The target was a YbjN domain-containing protein from a Cyclobacteriaceae bacterium.

Target sequence: MKVVEIVKAYAESIEAKYSSYDETKAAVIVPIGQHRHQTVLAELRNINGVPYISLTSKISNKEAIKDKDIYERQKNLLFGKLVIEKDYLEIRAYLENTMSHDLIKEVFNEIAAFADIYEKKYTGKDIF

Starting binder sequence: METLREDMRDYYRSIGRDGILEFLKIMSPRFAKRFLRLLFEAFEDFPEYLEELREIAEILAER

Folding the sequences together gives this model.
Amino acid sequence: MKVVEIVKAYAESIEAKYSSYDETKAAVIVPIGQHRHQTVLAELRNINGVPYISLTSKISNKEAIKDKDIYERQKNLLFGKLVIEKDYLEIRAYLENTMSHDLIKEVFNEIAAFADIYEKKYTGKDIF
Amino acid sequence: METLREDMRDYYRSIGRDGILEFLKIMSPRFAKRFLRLLFEAFEDFPEYLEELREIAEILAER
Repeated sequence: MKVVEIVKAYAESIEAKYSSYDETKAAVIVPIGQHRHQTVLAELRNINGVPYISLTSKISNKEAIKDKDIYERQKNLLFGKLVIEKDYLEIRAYLENTMSHDLIKEVFNEIAAFADIYEKKYTGKDIF
Repeated sequence: METLREDMRDYYRSIGRDGILEFLKIMSPRFAKRFLRLLFEAFEDFPEYLEELREIAEILAER
């Protein structure tokens, strides 16, 4: 399973733009509508010597959210998990090698949709 | 305590009917159905929005 192949397949299925950074990273810019977009990054990761592809989208600065809010918002996700990495709250899922093309698309859809919903909640109020 | 419902209401009010429709048209029917269910639940006490959501659901069902 190659990172760019997965991103390209999804991006083409929704007629979206994508970029390949290298062998380990590629991103799709998911159109949300009315000039909104949400970026989903696919990344090859090594976990205990085993390679996995992660899908990640950024939500907000970590200071914008409380632990209680993470727990409640986690309940909405079938595939993804809310994680805090460095200074950011993110939604992340790991792809299984056995996942069908259709199931991988559902994971992308979840990541993009909920990242945008939560980003709007946490950043849209502060910025504009 | 209804954090998701509030999130969904805020989101829908912000991007509007046309924005939601445009977004869900590019999504799979399975995901669109899941998303709409969340919207109907979020707006169960707001009847002015329920009619709008029914229209979206009808349009998506025709695909």

All structures and outcomes here were computed, so statements about binding describe the predicted interface and rest on no experiment.

The first candidate carried F23T, and its predicted binding was far stronger than that of the starting design. In the binder's second helix, Phe23 had rested against the target's Ile32 and Ala113. Threonine gave up Ala113, stayed against Ile32 and formed a hydrogen bond to the backbone of Gly33. A small side chain with both a methyl and a hydroxyl probably suited this strand, which offered a nonpolar side chain right beside an available backbone group. This candidate became the incumbent, the design on which further edits were made.

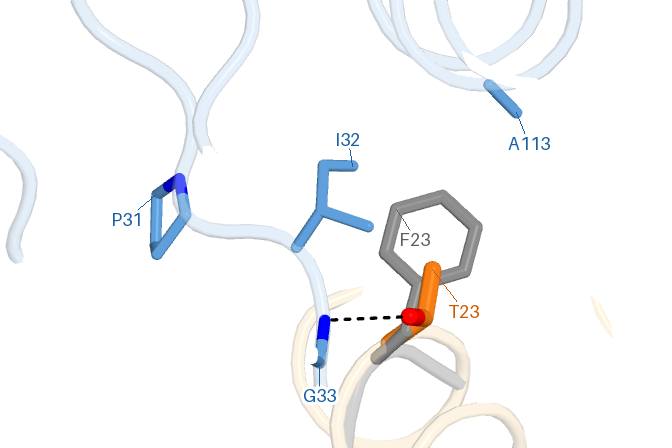
F23T beside the target's Pro31, Ile32, Gly33 and Ala113, with the old side chain in gray, the new one in orange and target residues in blue. These views use one predicted model apiece and draw its polar contacts as dashes; only those that persist from model to model count as bonds in the text.

With M27R, computed binding went down sharply. Met27, in the loop after the binder's second helix, had lain against the target's Asn109. Arginine kept that contact and added a hydrogen bond to the same residue, but the binder's Thr23 lost its bond to the target's Gly33 backbone. A long, charged side chain may have fitted poorly here and disturbed the neighbouring helix. The incumbent kept Met27.

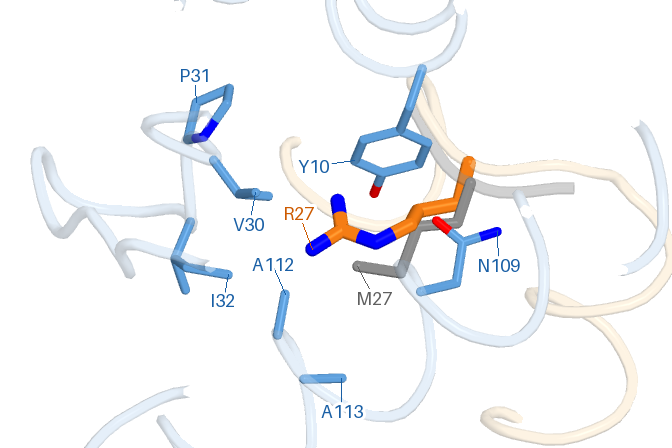
M27R, with target residues including Pro31, Ile32, Asn109 and Ala113.

The D7S candidate ranked far worse than the incumbent. Asp7, in the binder's first helix, had formed salt bridges with the target's Arg73 and Lys121. Serine managed only a hydrogen bond to Arg73, and the binder's Thr3 also came away from that arginine. The likely trouble was that serine removed the charge pairing while offering too little surface to engage these long side chains in another way. The edit was dropped.

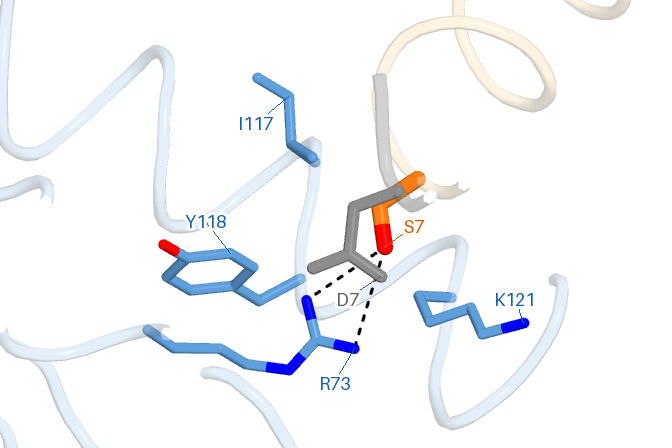
D7S, shown with Arg73, Ile117, Tyr118 and Lys121 of the target.

S14M left predicted binding about the same. Ser14, in the binder's first helix, had been hydrogen-bonded to the target's Lys120, whereas methionine lay against both Lys120 and Arg36. The binder's Ile15 also picked up the target's Gly33, and its Phe35 reached Ala113. The added packing may simply have offset the lost hydrogen bond, and the incumbent stayed as it was.

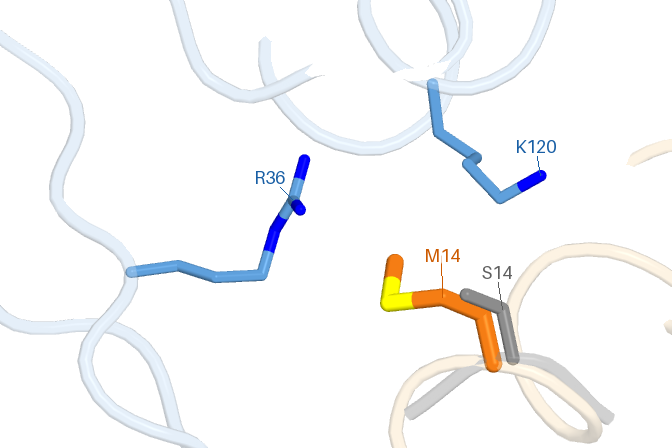
S14M next to the target's Arg36 and Lys120.

For F31N, the predicted effect was strongly negative. Phe31, in the binder's third helix, had covered a stretch of target helix made up of Asn109, Glu110 and Ala113. With asparagine there, the binder could not be placed on the target with confidence, so no new contacts could be read. The result suggested that the broad, nonpolar ring was an anchor for which a small amide was no substitute. Phe31 was retained.

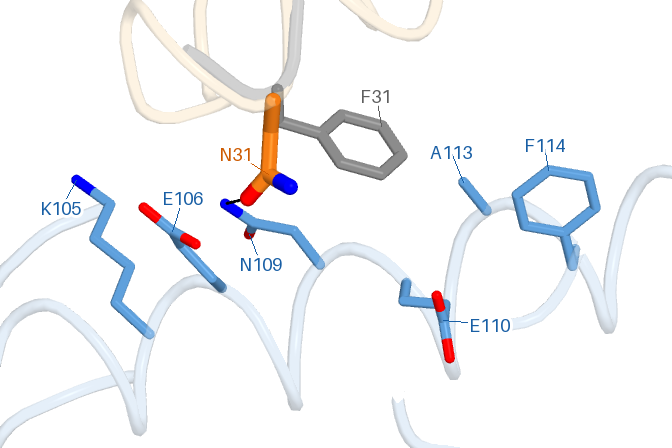
F31N and the target's Glu106, Asn109, Glu110, Ala113 and Phe114.

The next candidate combined L4K and Y11H, and it ranked worse. Both positions lay in the binder's first helix. Lysine touched the target's Asn76 just as Leu4 had. Tyr11 had hydrogen-bonded to the target's Asp116 and rested against Asp116, Ile117 and Lys120, but the shorter histidine reached only Ile117. A new contact between the binder's Phe35 and the target's Phe114 did not make up the difference. The losses pointed toward position 11, although the paired edits could not be judged separately. Neither was kept.

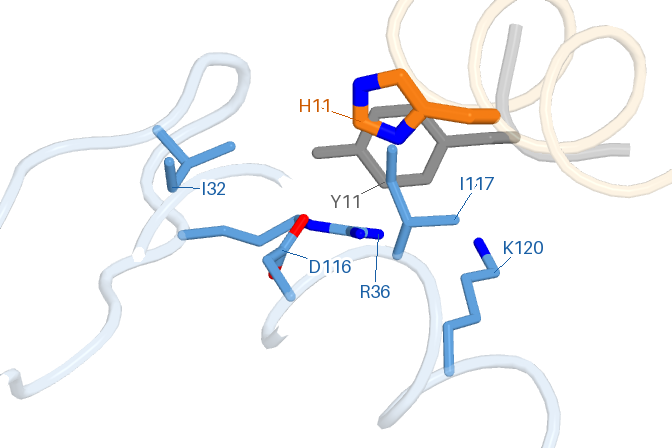
Y11H, with the target's Ile32, Arg36, Asp116, Ile117 and Lys120.

L4I made no appreciable difference to computed binding. Isoleucine sat against the target's Asn76, as the binder's leucine had done. The two side chains share their size and nonpolar character, and this spot seemed indifferent to where the branch fell. The incumbent kept Leu4.

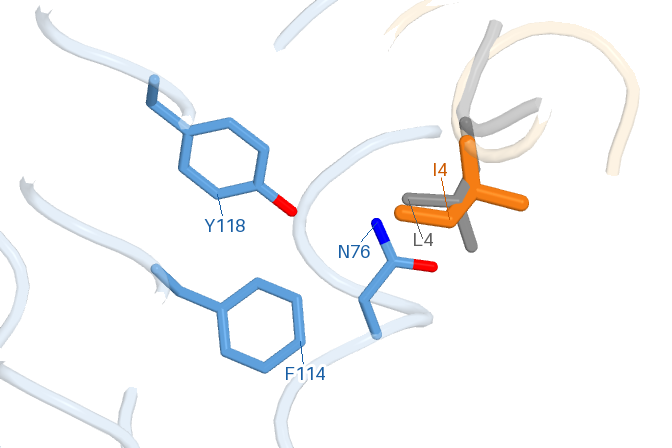
L4I near Asn76, Phe114 and Tyr118 of the target.

A candidate with T3K ranked about level with the incumbent. Thr3, in the loop at the binder's N-terminus, had leaned on the target's Arg73, while lysine formed a salt bridge with Asp69 instead. Charge pairs near a chain end are often exposed to water and worth little, which may explain why the exchange brought no gain. It was not carried forward.

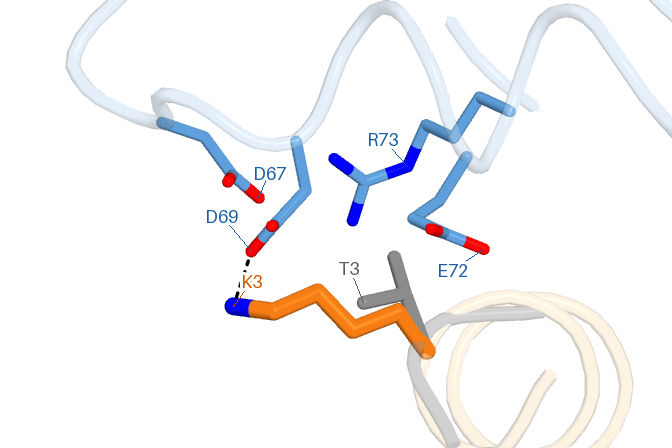
T3K among the target's Asp67, Asp69, Glu72 and Arg73.

When G19F and F31A were made together, predicted binding was far weaker. Gly19, in the binder's second helix, had only grazed the target's Gly33 and Gln34, while Phe31 had lain across Asn109, Glu110 and Ala113. This candidate gave no reliable model of the complex. Removing the ring at position 31 could have been enough, given the result with asparagine, but the new bulk at position 19 may have contributed too. Both edits were discarded.

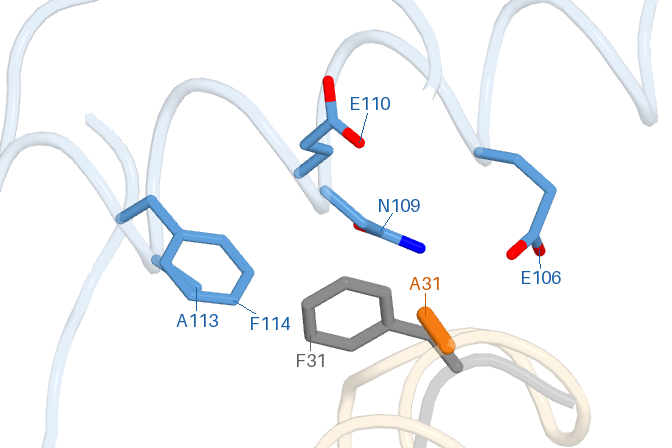
F31A, with the variant laid onto the earlier design's pose beside the target's Glu106, Asn109, Glu110, Ala113 and Phe114.

The predicted effect of D18T was neutral. Asp18, in the binder's second helix, made only glancing contact with the target's Gln34, and so did threonine. With so little of the residue engaged, neither the lost charge nor the new shape seemed to matter. The incumbent was unchanged.

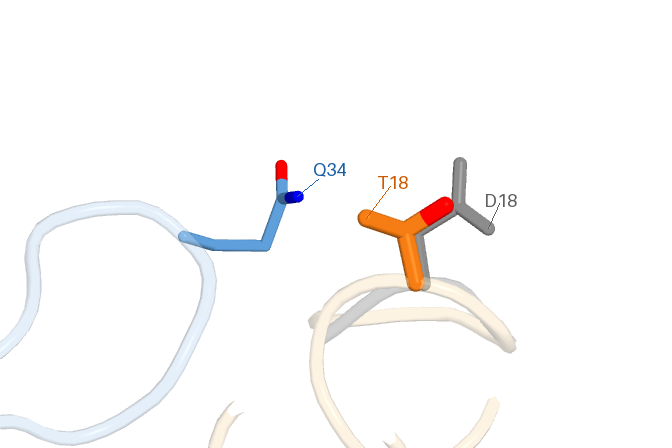
D18T alongside the target's Gln34.

E22K and E48D together left computed binding roughly where it was. Glu22, in the binder's second helix, had touched the target's Gly33 and hydrogen-bonded to the backbone of Gln34. Lysine lost those interactions and lay against Gln34 instead. Position 48, in the binder's fourth helix, had no lasting contact with the target as either acid. The charge reversal at position 22 thus appeared tolerable, perhaps because its partners were uncharged, but neither edit was adopted.

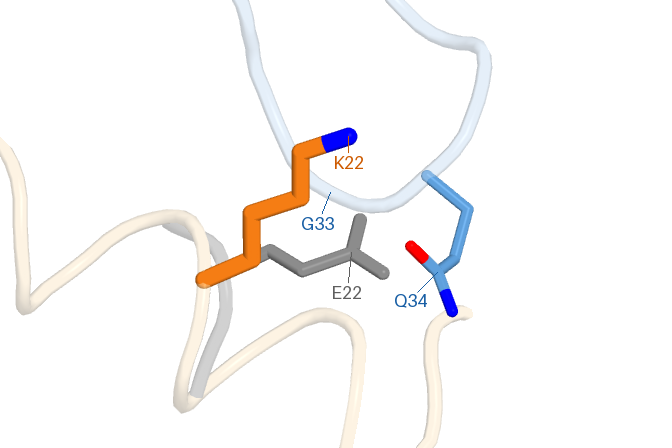
E22K, shown with the target's Gly33 and Gln34.

The I15M candidate ranked better than the incumbent. Ile15, in the binder's first helix, had only brushed the target's Gln34 and Arg36. Methionine settled against Gly33, Gln34 and Arg36, and its own backbone formed a hydrogen bond to Gln34. The longer, unbranched side chain probably followed this turn in the target more closely than the stiffer isoleucine could. The new incumbent carried F23T and I15M.

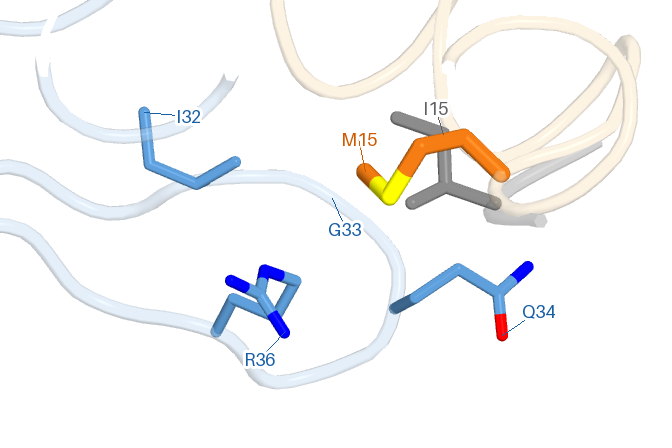
I15M with Ile32, Gly33, Gln34 and Arg36 of the target.

G19I weakened predicted binding. Where the binder's Gly19 had hardly met the target's Gly33 and Gln34, isoleucine pressed against Gly33. Meanwhile, the binder's Met15 lost its packing on Gly33 and Gln34, along with its backbone hydrogen bond, and touched the target's Lys120 instead. The new side chain seemed to compete with methionine for the same space, so the value of glycine may have lain in the room it left. Gly19 stayed.

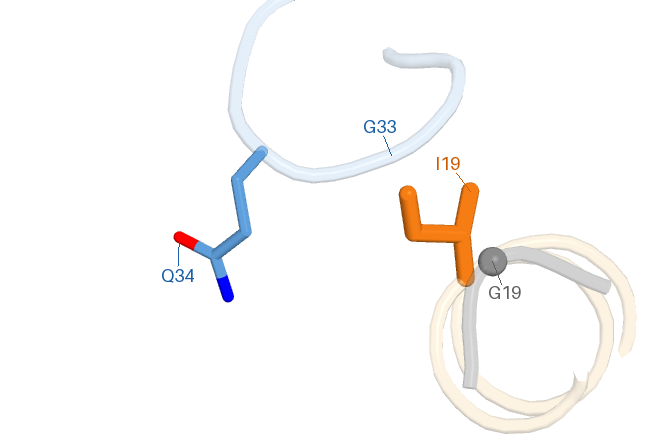
G19I against the target's Gly33 and Gln34.

With D7I and M27F in one candidate, computed binding went up. The binder's Ile7 replaced the aspartate's salt bridges to the target's Arg73 and Lys121 with packing against the same residues. Phe27 lay on the target's Asn109 and Ala113, as Met27 had in the incumbent. The binder's N-terminus also rearranged: Thr3 let go of the target's Asp69 and Arg73, and Met1 came to rest on Lys68, Asp69 and Glu72.

Arginine and lysine have long hydrocarbon stems, which isoleucine could plausibly cover where serine could not, and a ring at position 27 may have offered a firmer nonpolar surface. Neither edit was tested alone, so the gain belonged to the pair. Both joined F23T and I15M in the incumbent.

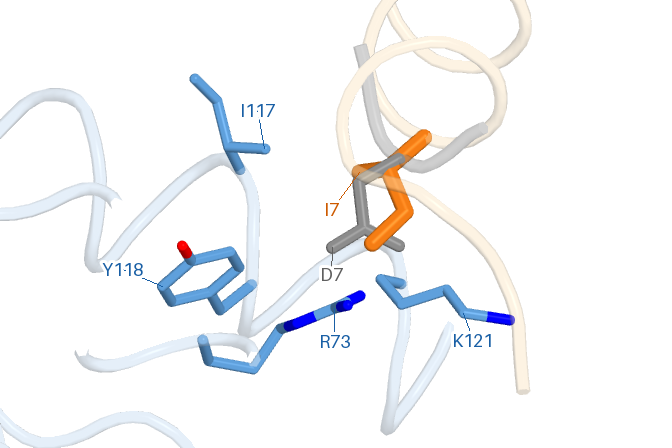
D7I, with the target's Arg73, Ile117, Tyr118 and Lys121.

T23Y had a large negative effect on predicted binding. Tyrosine gave up the hydrogen bond from the binder's Thr23 to the target's Gly33 backbone, lay against Ile32 and Ala113, and bonded to the backbone of Ala113 instead. The binder's Glu22 and Ser28 lost their hydrogen bonds to the target's Gln34 and Asn109, respectively. Like the original phenylalanine, the ring may have been too bulky to let the second helix sit closely on the target strand. Thr23 was kept.

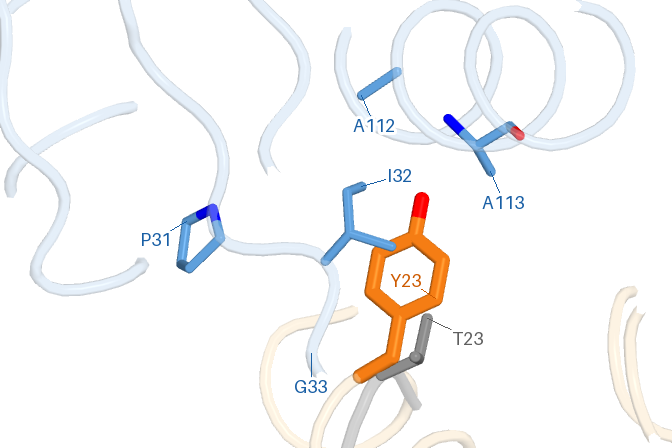
T23Y among the target's Pro31, Ile32, Gly33, Ala112 and Ala113.

The S14W candidate ranked much the same as the incumbent. Tryptophan traded the hydrogen bond between the binder's Ser14 and the target's Lys120 for packing on Arg36 and Lys120. The binder's Met15 lost touch with the target's Arg36, and its Leu38 with Phe114. As with methionine, the position accepted a larger side chain without benefit, perhaps because those flexible target residues could move around it. Serine remained.

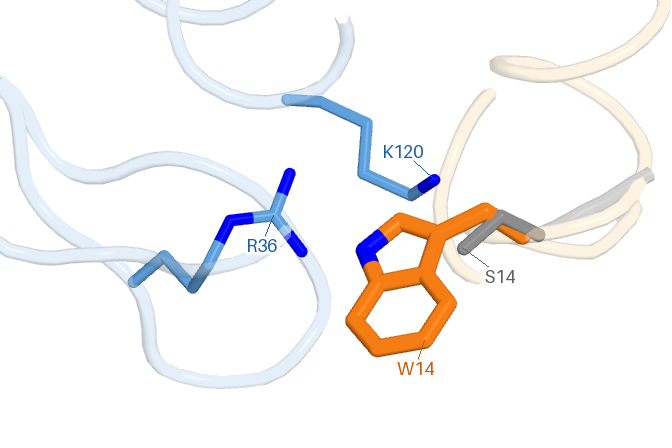
S14W beside Arg36 and Lys120 of the target.

For T23Q with F31V, computed binding went down steeply. The binder's Gln23 touched the target's Ile32 and hydrogen-bonded to its backbone, replacing threonine's bond to Gly33. Phe31 had spanned the target's Asn109, Glu110, Ala113 and Phe114, with a backbone hydrogen bond to Glu106, whereas valine only rested on Glu106 and Asn109. Elsewhere, the binder's Met15 and Ser28 lost hydrogen bonds to the target's Gln34 and Glu106, and its Met1 left Lys68. Shrinking the ring was again a plausible cause, though the share due to glutamine was unknown. Neither edit was kept.

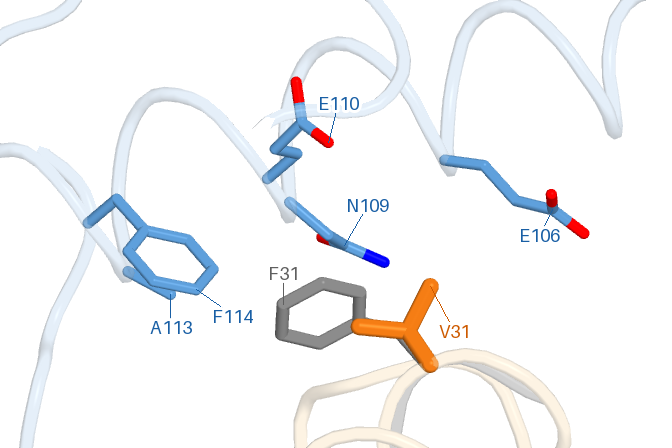
F31V, shown with the target's Glu106, Asn109, Glu110, Ala113 and Phe114.

The best design overall carried D7I, I15M, T23 from the F23T edit, and M27F. It ranked far better than the start, and its interface was predicted with confidence.

Final binder sequence: METLREIMRDYYRSMGRDGILETLKIFSPRFAKRFLRLLFEAFEDFPEYLEELREIAEILAER

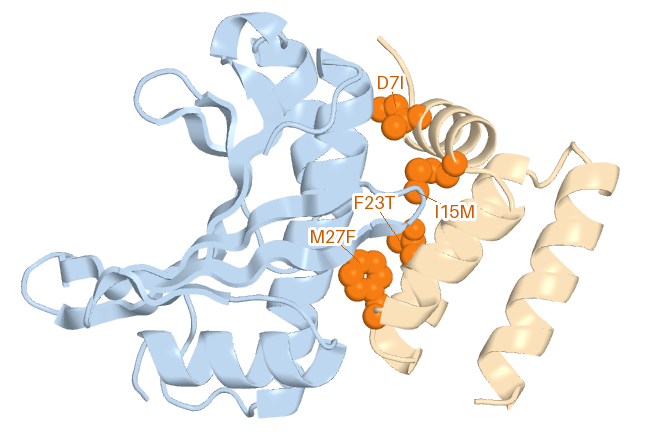
The whole final complex, with the target in pale blue, the binder in pale orange and the side chains that differ from the start as orange spheres.

Along the target helix bearing Asn109, Ala113 and Ile117, the predictions favored broad nonpolar side chains. Every candidate that lost the binder's Phe31 ranked far worse. Methionine or phenylalanine suited binder position 27, and arginine did not. The binder's Tyr11 seemed worth keeping for its reach to the target's Asp116, Ile117 and Lys120. Nearby, the binder's Ser28 and Arg34 supplied polar contacts to the target's Glu106 and Glu110, although neither was varied.

Around the target's Ile32, Gly33 and Gln34, the predictions favored a close fit with hydrogen bonds involving the backbone: a small threonine at binder position 23, a flexible methionine at 15 and glycine at 19 to leave room. Aromatic rings at 23 and added bulk at 19 were the things to avoid. Facing the target's Arg73 and Lys121, binder position 7 appeared to need either an acid or a substantial nonpolar side chain, with serine a poor choice and isoleucine supported only alongside Phe27. Binder positions 3, 4, 14, 18, 22 and 48 each tolerated some change, but none offered a predicted gain.